Side-chain swaps in a minibinder for MazF

The surface covered by the binder was a patch of helix, strand and loop, taking in the C-terminal tail, on the mRNA interferase MazF from Halobacteria. The binder, a 65-residue miniprotein, laid its third helix across this patch.

Target sequence: MSSVSRGDVVWVTFPDPDDIPDEEFENPHPAVVVQNDTRNQRYDTTIVAPLTTSQDSPEEFADVAVPSTSEGVEEDSIAKLGMLSTVSVPGRIMDQSENSDVWKMGELSASKMNEIEARLEVLLGIA

Starting binder sequence: GLSSEERVQALFSRVARAPDYDEAREAAGEVLRNFPFTPKEAPRFMTRVGALLDIFEDRAERAAQ

The predicted pose of the binder on its target:
């Protein structure tokens, strides 16, 4: 059994289509793990923010740019911090193939994750 | 009045006033006991609580070092 790490970019099967950005209605959908690793190891759920490649998405404080030139994503993306979801890792993130326990696409840099964490503190009303 | 998202955020702000992990958990419990959420609202509220507790846990770990 494997766990995810904070900053992992993963495919997630979302149980509610309202948790997927409307412009990219697609499931499974890419997301980044924002939950800290102590909790990732303690629980079999994690917290994720979906990633979108739509250029029509409004620019908001909750939208964090994730450039493919510096980050472990296949295309320039936006992390949607207003759309956090709690998901079961074995139920929603496990790769169905024989070669992997977690459907991981890549990972974000420490610098980008620090930016995301700072934005989350403001969005949650504690910064 | 408020949309579901606005209602969830307003109730979550009561939890966000807590100074630490234990007070935040207690405040979240109080909100859940006293304010009915729709089936879609409850997961959204609890995810915000989880994200807050995540930050408090990190802050507590750094303060202990």
């Amino acid at each position: 059994m494997s766990s995810v790490s904070r900053g992992d970019v993963v495919w997630v099967t979302f149980p509610d289509p309202d948790d997927i950005p409307d412009e990219e209605f697609e499931n499974p959908h890419p997301a980044v793990v924002v939950q800290n690793d102590t909790r990732n190891q303690r629980y079999d759920t994690t917290i994720v923010a979906p990633l979108t490649t739509s250029q029509d998405s409004p620019e908001e404080f909750a939208d964090v740019a994730v450039p493919s030139t510096s980050e472990g994503v296949e295309e320039d993306s936006i992390a949607k911090l207003g759309m956090l979801s709690t998901v079961s890792v074995p139920g929603r993130i496990m790769d169905q193939s024989e070669n992997s326990d977690v459907w991981k696409m890549g990972e974000l840099s420490a610098s980008k994750m620090n930016e995301i964490e700072a934005r989350l503190e403001v969005l949650l009303g504690i910064a | 009045g408020l949309s579901s998202e606005e209602r969830v955020q307003a109730l979550f702000s009561r939890v966000a006033r807590a100074p630490d992990y234990d007070e935040a958990r207690e405040a979240a419990g109080e909100v859940l006991r006293n304010f009915p959420f729709t089936p879609k609202e409850a997961p959204r509220f609890m995810t915000r609580v989880g994200a807050l507790l995540d930050i408090f846990e990190d802050r507590a770990e750094r303060a202990a070092q």

Every structure and binding effect here was a computed estimate, and nothing was measured. All swaps were in the binder, and each variant was built from and compared with the best design so far, called the parent.

1. D54Q changed an aspartate in helix 3 that formed a salt bridge with target R6, lay against target Q35, N36 and R39, and hydrogen-bonded to N36. The binder with D54Q was predicted to outbind the starting design and became the parent. Glutamine gave up the salt bridge but kept the packing, and it hydrogen-bonded to the backbone of target V34 as well as N36. Its longer reach and its amide, which can donate hydrogen bonds as well as accept them, probably suited this exposed backbone.

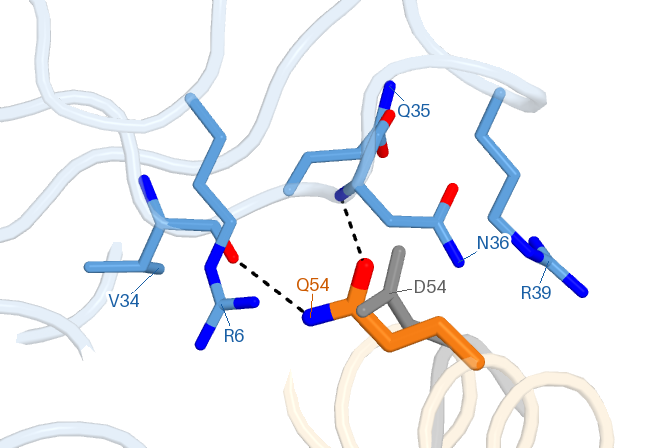
D54Q beside target R6, V34, Q35, N36 and R39, with the old side chain in gray, the new one in orange and target residues in blue. Each close-up shows one of several predicted models, with close polar atoms joined by dashes; a bond that most other predictions lack is treated as absent in the text.

2. G50L, L52I, E61V and R62Q all fell in helix 3. G50 grazed target R39 and I47, L52 rested on target I126, E61 brushed target T38, and R62 paired with target E117. When these swaps were introduced, we saw much looser predicted binding. L50 made only glancing contacts, I52 touched target L124 and I126, and V61 and Q62 held nothing steadily. Binder Q54 also lost its bond to target V34. That loss and the missing salt bridge at position 62 may have outweighed the added packing.

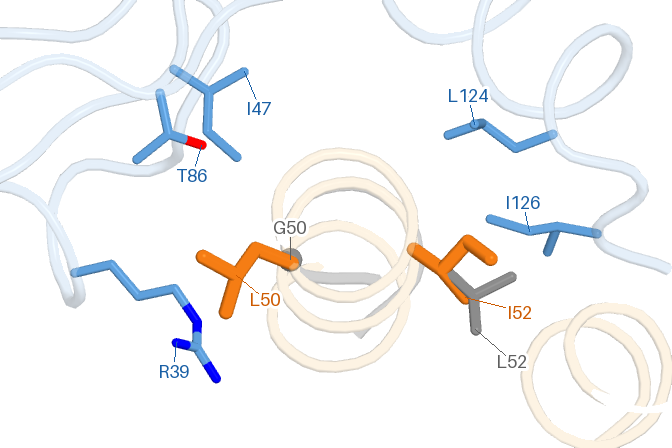
L52I and G50L with target R39, I47, T86, L124 and I126.

3. Q9R, in helix 1, replaced a residue with no steady target contact. It came with R48L and G50N in helix 3, where R48 skimmed target L124 and G50 sat near target R39 and I47. The model suggested that this variant left the binder better able to bind, and all three swaps were carried forward. N50 hydrogen-bonded to target R39, while R9 remained free and L48 still only skimmed target L124. Binder R44 gained a bond to the target G82 backbone, and binder E57 gained one to target N36. The added polar contacts were a plausible cause, though no single swap could take the credit.

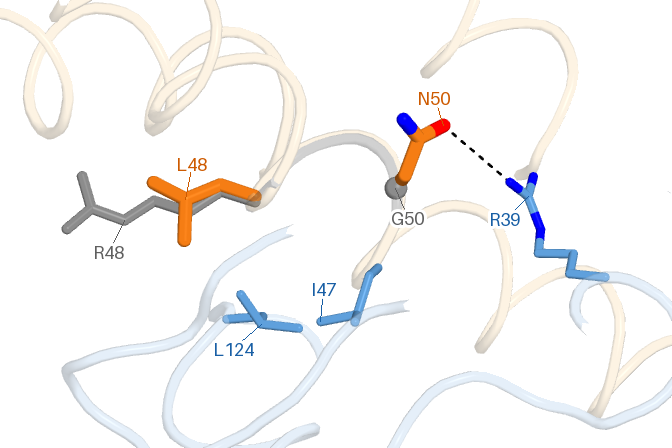
G50N and R48L with target R39, I47 and L124.

4. R44S, A51G and D58P altered helix 3. R44 bonded to the backbone of target G82 and L84, and A51 lightly touched target I47, L84 and L124. D58 engaged target R6 and N36 but sat close to the like charge of target E117. For this set, the computed binding verdict was strongly unfavorable. The model could not place the binder reliably, so there were no new contacts to read. Proline and glycine both tend to destabilize helices, and serine was probably too short to stand in for arginine.

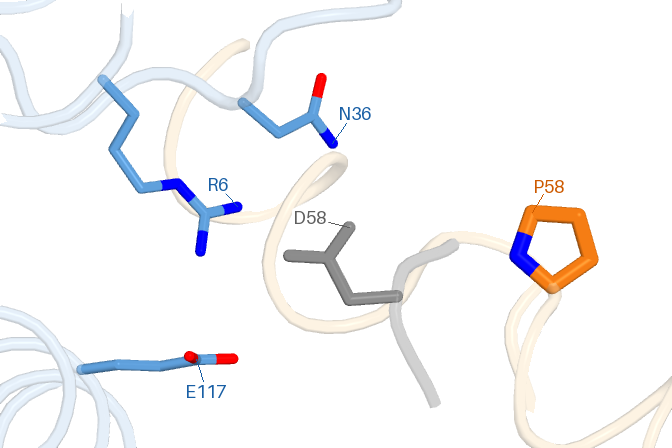
D58P, overlaid on the parent's pose, with target R6, N36 and E117.

5. P19K changed a loop proline that had no lasting contact with the target. Variant P19K behaved in the prediction as a binder roughly equivalent to the parent, and it was not kept. The lysine found no partner either. A few contacts elsewhere dropped out, including the bond from binder E57 to target N36, without evident cost. The position seemed too far from the target to matter much.

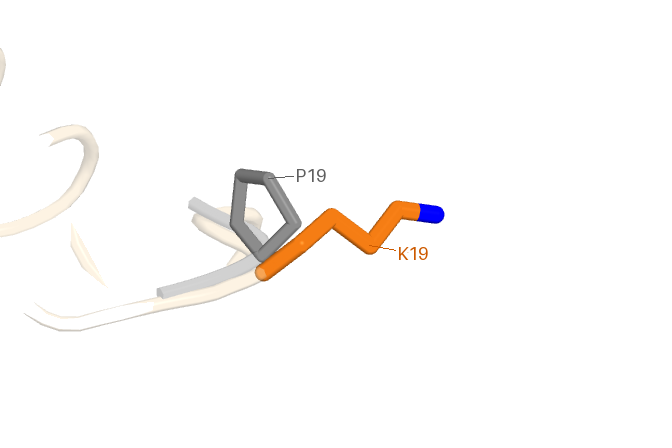
P19K, with no target residue near enough to be drawn.

6. F12R, R44F and N50Q replaced a helix 1 ring that lay on target L124, the arginine bonded to the target G82 and L84 backbone, and the asparagine bonded to target R39. The model said these swaps greatly weakened the interface. R12 still touched target L124 and added a bond to the target L123 backbone, and Q50 kept the bond to target R39, but F44 made no steady contact. Position 44 was the likeliest culprit, since a phenyl ring cannot donate hydrogen bonds to backbone carbonyls.

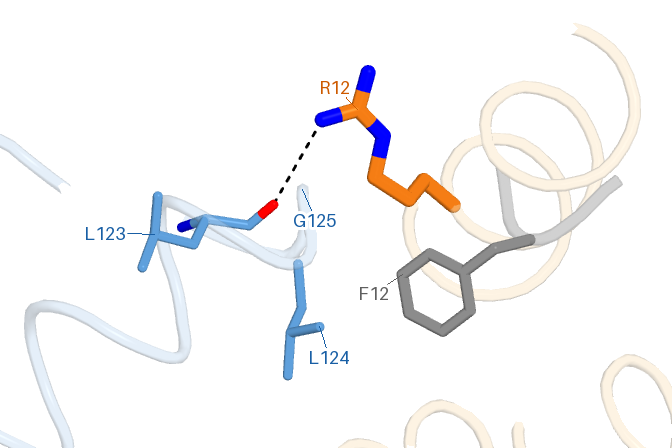
F12R with target L123, L124 and G125, the parent overlaid on the variant's pose.

7. A16G, L48M, E57L and R62N came together. A16, in helix 1, grazed target L124, G125 and I126, and L48 grazed target L124. E57 bonded to target N36 and paired with target R39, while R62 paired with target E117. The binder with these swaps was predicted to underperform the parent by a wide margin. No dependable docking emerged. Removing the charges behind the salt bridges at positions 57 and 62 was a likely reason, and glycine may also have loosened helix 1.

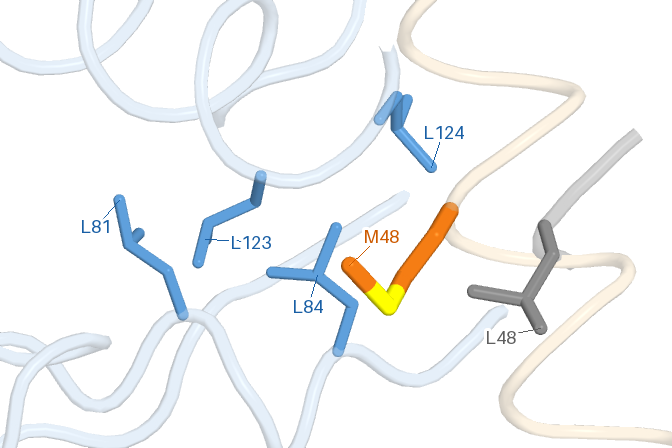
L48M with target L81, L84, L123 and L124.

8. R44M, I55T, E57A and D58E ran along helix 3. R44 held the target G82 and L84 backbone, I55 nestled against target L120, E121 and I126, E57 engaged target N36 and R39, and D58 engaged target R6 and N36. Introducing these swaps gave far looser modelled binding. The binder shifted on the target, with M44 resting against target G82 and T55, A57 and E58 holding nothing steadily. Losing hydrophobic bulk at 55 along with the polar anchors at 44 and 57 probably left too little to fix the helix in place.

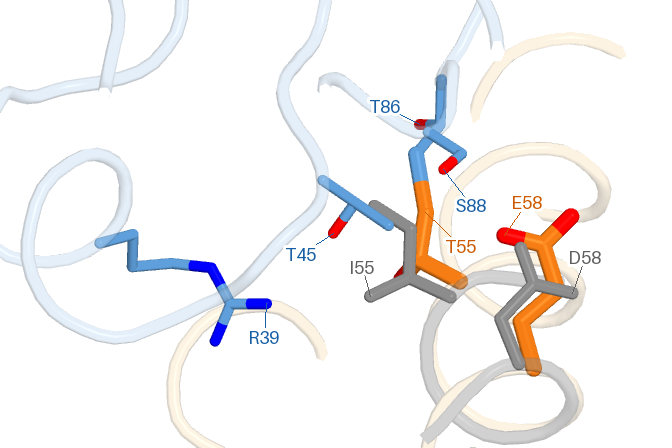
I55T and D58E with target R39, T45, T86 and S88, the parent overlaid on the variant's pose.

9. Q54E exchanged amide for acid in the residue that bonded to the target V34 and N36 backbone and lay against target Q35 and R39. The Q54E variant was predicted to leave the binder less able to bind. E54 kept the packing and still bonded to target N36, but the V34 bond disappeared, as did the bond from binder E57 to target N36. Glutamate matches glutamine in length but has no side-chain donor. With aspartate also trailing glutamine here, the amide seemed to matter more than reach alone.

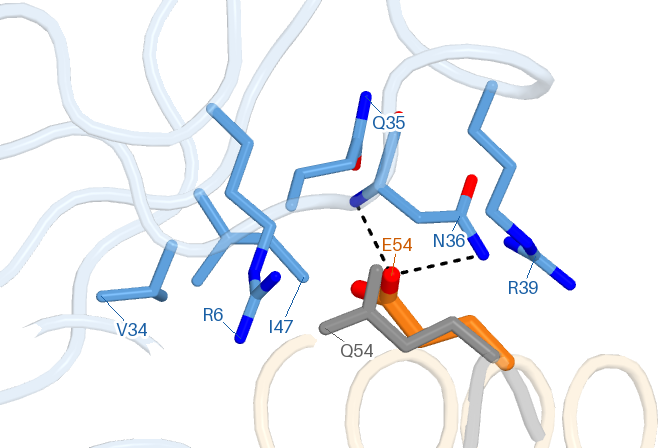
Q54E with target R6, V34, Q35, N36, R39 and I47.

10. A16Y, K40H and L52Y involved an alanine that skimmed the target's tail, a helix 3 lysine paired with target D16 and D18, and a leucine resting on target I126. The predicted verdict on binding was sharply unfavorable. Y16 lay against target G125 and A127, Y52 touched target L124 instead of I126, and H40 only brushed the aspartates. Binder I55 also lost hold of target I126. The bulky rings may have displaced the tail from its hydrophobic partners, although the lost lysine salt bridges could have contributed.

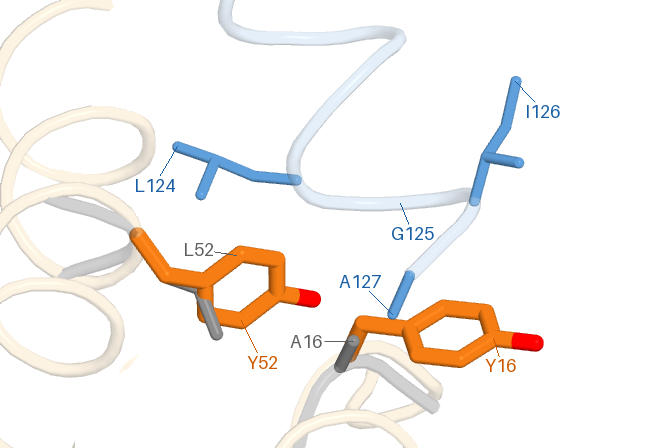
A16Y and L52Y with target L124, G125, I126 and A127.

11. F12I, K40H, I55L and D58N were combined. F12 lay on target L124, K40 paired with target D16 and D18, and I55 touched target L120, E121 and I126. D58 engaged target R6 and N36, with the acidic target E117 close by. This variant behaved as an improved binder in the model and became the parent. L55 extended its packing to target E117, and N58 hydrogen-bonded to both target N36 and E117. Binder A16, L52 and F56 gained contacts with target G125, L124 and I126, respectively. I12 only grazed target L124, H40 let go, and binder N50 lost its bond to target R39. Relief of charge repulsion and closer packing around the tail probably outweighed these losses, though the swaps were not separated.

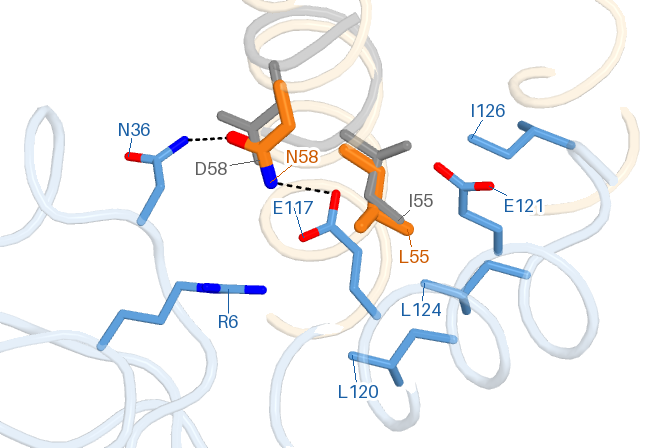
I55L and D58N with target R6, N36, E117, L120, E121, L124 and I126.

12. E57K, R59E and R62N altered the charges near the end of helix 3. E57 engaged target N36 and R39, R59 paired with target E121 and held target I126, and R62 paired with target E117 and E121. According to the model, the interface was severely weakened. The binder had no trustworthy placement. In the parent's arrangement, K57 would have faced an arginine and E59 a glutamate, so attraction had presumably turned into repulsion.

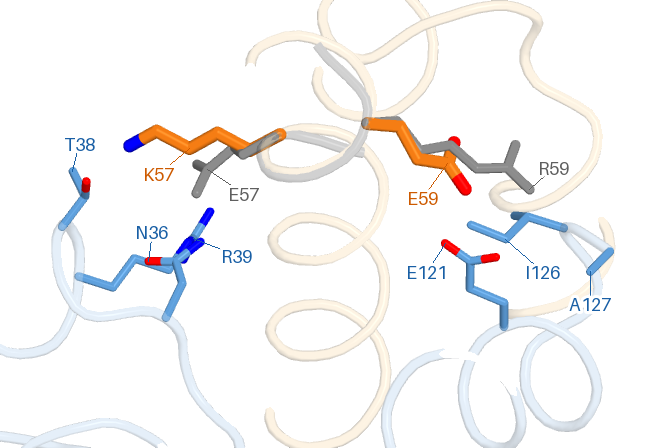
R59E and E57K, overlaid on the parent's pose, with target N36, T38, R39, E121, I126 and A127.

13. R25A changed a helix 2 residue with no steady target contact, and came with L52V, L55I and N58D. L52 touched target L124 and I126, L55 touched target E117, L120, E121 and I126, and N58 bonded to target N36 and E117. The binder with these swaps was expected to underperform the parent. A25 stayed free and V52 kept the leucine's partners, but I55 lost target E117 and L120, and D58 lost target E117. Binder F56 and R59 also released target I126. This supported the idea that leucine at 55, asparagine at 58, or both had driven the gain in variant 11.

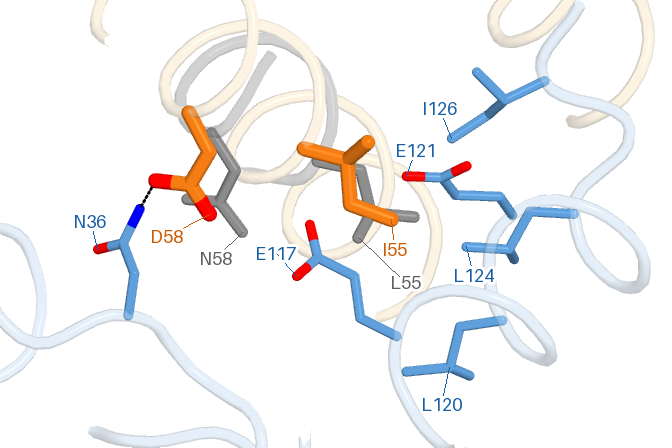
L55I and N58D with target N36, E117, L120, E121, L124 and I126.

14. A16L, Q54H, E57Y and R59L replaced the alanine against target G125, the glutamine on the target V34 and N36 backbone, and the salt-bridge partners of target R39 and E121. With these introduced, predicted binding was much looser. The model settled on no convincing complex. Tyrosine and leucine could not preserve the charge pairs, and histidine may have lacked the geometry to reproduce glutamine's bonds.

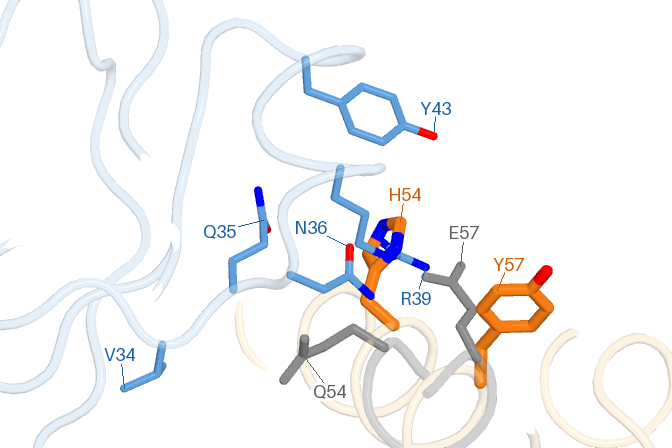
Q54H and E57Y, overlaid on the parent's pose, with target V34, Q35, N36, R39 and Y43.

15. R62K changed the arginine that bridged target E117 and E121. The R62K variant was computed to leave the binder about as able to bind as before, and the parent was retained. Lysine kept the salt bridge to target E117 but not the one to E121. A positive charge beside this acidic pair seemed to be enough, perhaps because binder R59 also paired with target E121.

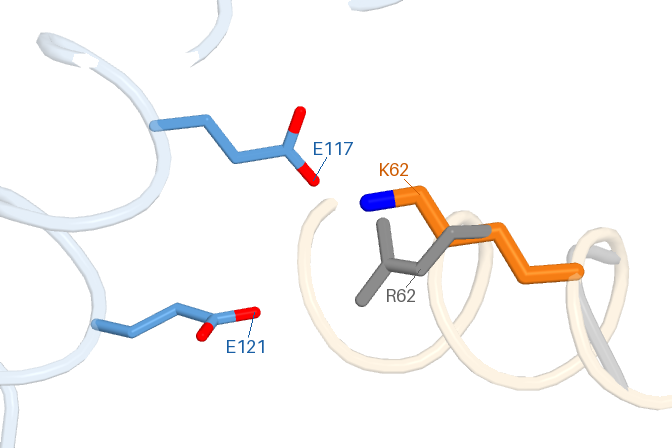
R62K with target E117 and E121.

16. R9Q restored the starting residue at a helix 1 position where arginine just brushed target L123. For R9Q, the modelled binding verdict was neutral, and R9 stayed. Glutamine brushed the same leucine just as lightly. Position 9 therefore looked peripheral, which suggested that the gain in variant 3 had come from position 48, position 50 or both.

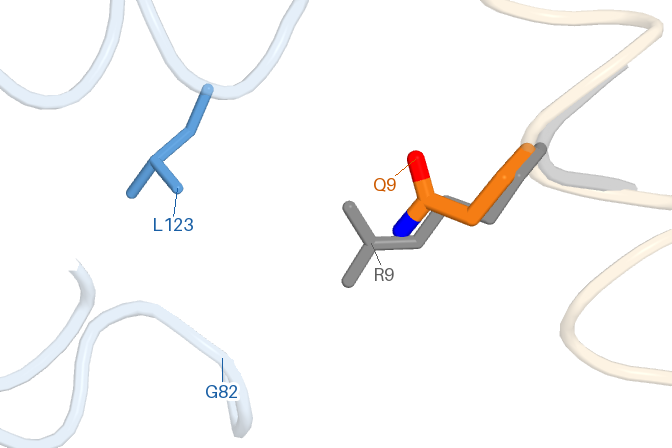
R9Q with target G82 and L123.

17. R44Y, Q54I and R59S each replaced a residue bonded to target backbone: R44 at target G82 and L84, Q54 at target V34 and N36, and R59 at target I126. R59 also paired with target E121. The variant behaved in the prediction as a badly compromised binder. Its position on the target was left uncertain. Isoleucine has no polar side-chain group, and tyrosine and serine lack arginine's charge and flexible reach, so anchors along the whole helix were probably lost together.

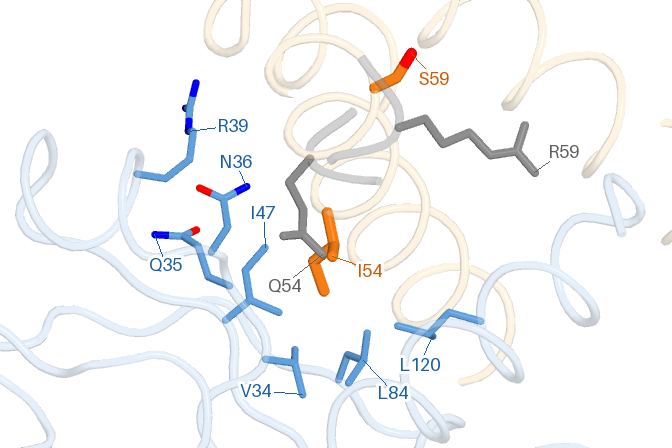
Q54I and R59S with target V34, Q35, N36, R39, I47, L84 and L120.

18. R44L, N50L and Q54Y changed the backbone-binding residues at 44 and 54 again, along with an asparagine that now only skimmed target R39 and I47. The model said the interface was greatly weakened. It offered no reliable binding arrangement. Leucine at 44 could not hydrogen-bond through its side chain, and tyrosine at 54 may have been too bulky to sit beside the target V34 and N36 backbone.

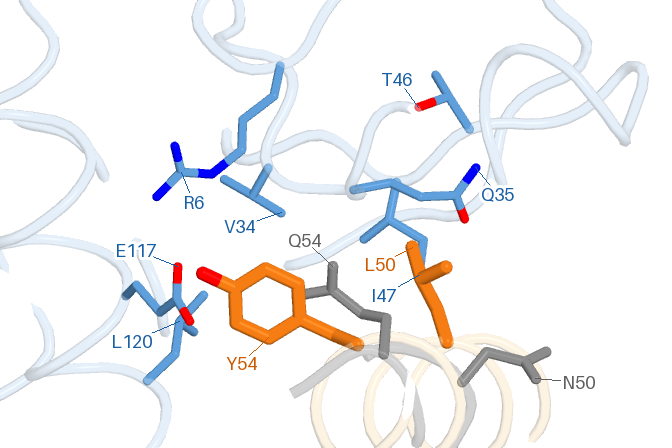
Q54Y and N50L, overlaid on the parent's pose, with target R6, V34, Q35, T46, I47, E117 and L120.

The best design overall was variant 11, which carried Q9R, F12I, K40H, R48L, G50N, D54Q, I55L and D58N. It was predicted to bind far better than the starting design, with a confidently modelled interface.

Final binder sequence: GLSSEERVRALISRVARAPDYDEAREAAGEVLRNFPFTPHEAPRFMTLVNALLQLFENRAERAAQ

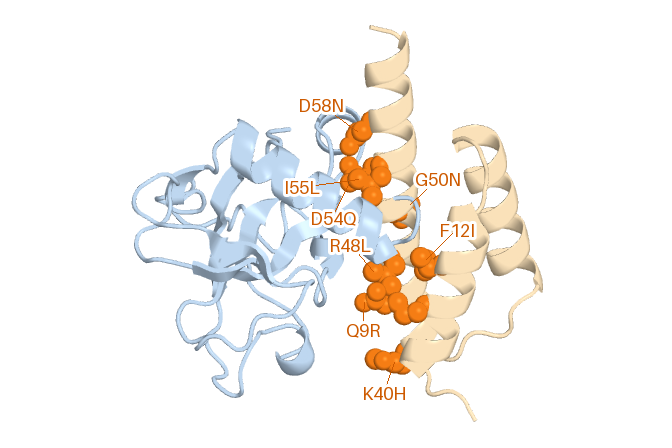
The whole final complex, with the target in pale blue, the binder in pale orange and the side chains that differ from the start as orange spheres.

Against this target, the predictions favored an intact third helix with polar anchors around a compact hydrophobic patch. The clearest preference was for glutamine over either acid at binder position 54, facing the target V34 and N36 backbone. Leucine at 55, against target E117, L120, E121 and I126, and a neutral amide at 58, between target N36 and E117, were favored as a pair. Binder A16, L52 and F56 cradled the target's tail, while binder T47, never varied, sat against target L84, S85 and T86.

The predictions also favored arginine at binder position 44 for the target G82 and L84 backbone, an acid at 57 for target R39, and positive charges at 59 and 62 for target E117 and E121, with lysine sufficient at 62. Binder positions 9 and 19 tolerated the swaps tried. The changes to avoid were an acid at 54 and, on the weaker evidence of grouped swaps, an acid at 58, removal or reversal of the charged anchors, bulky rings at 16 and 52, and proline or added glycine in the contact helices.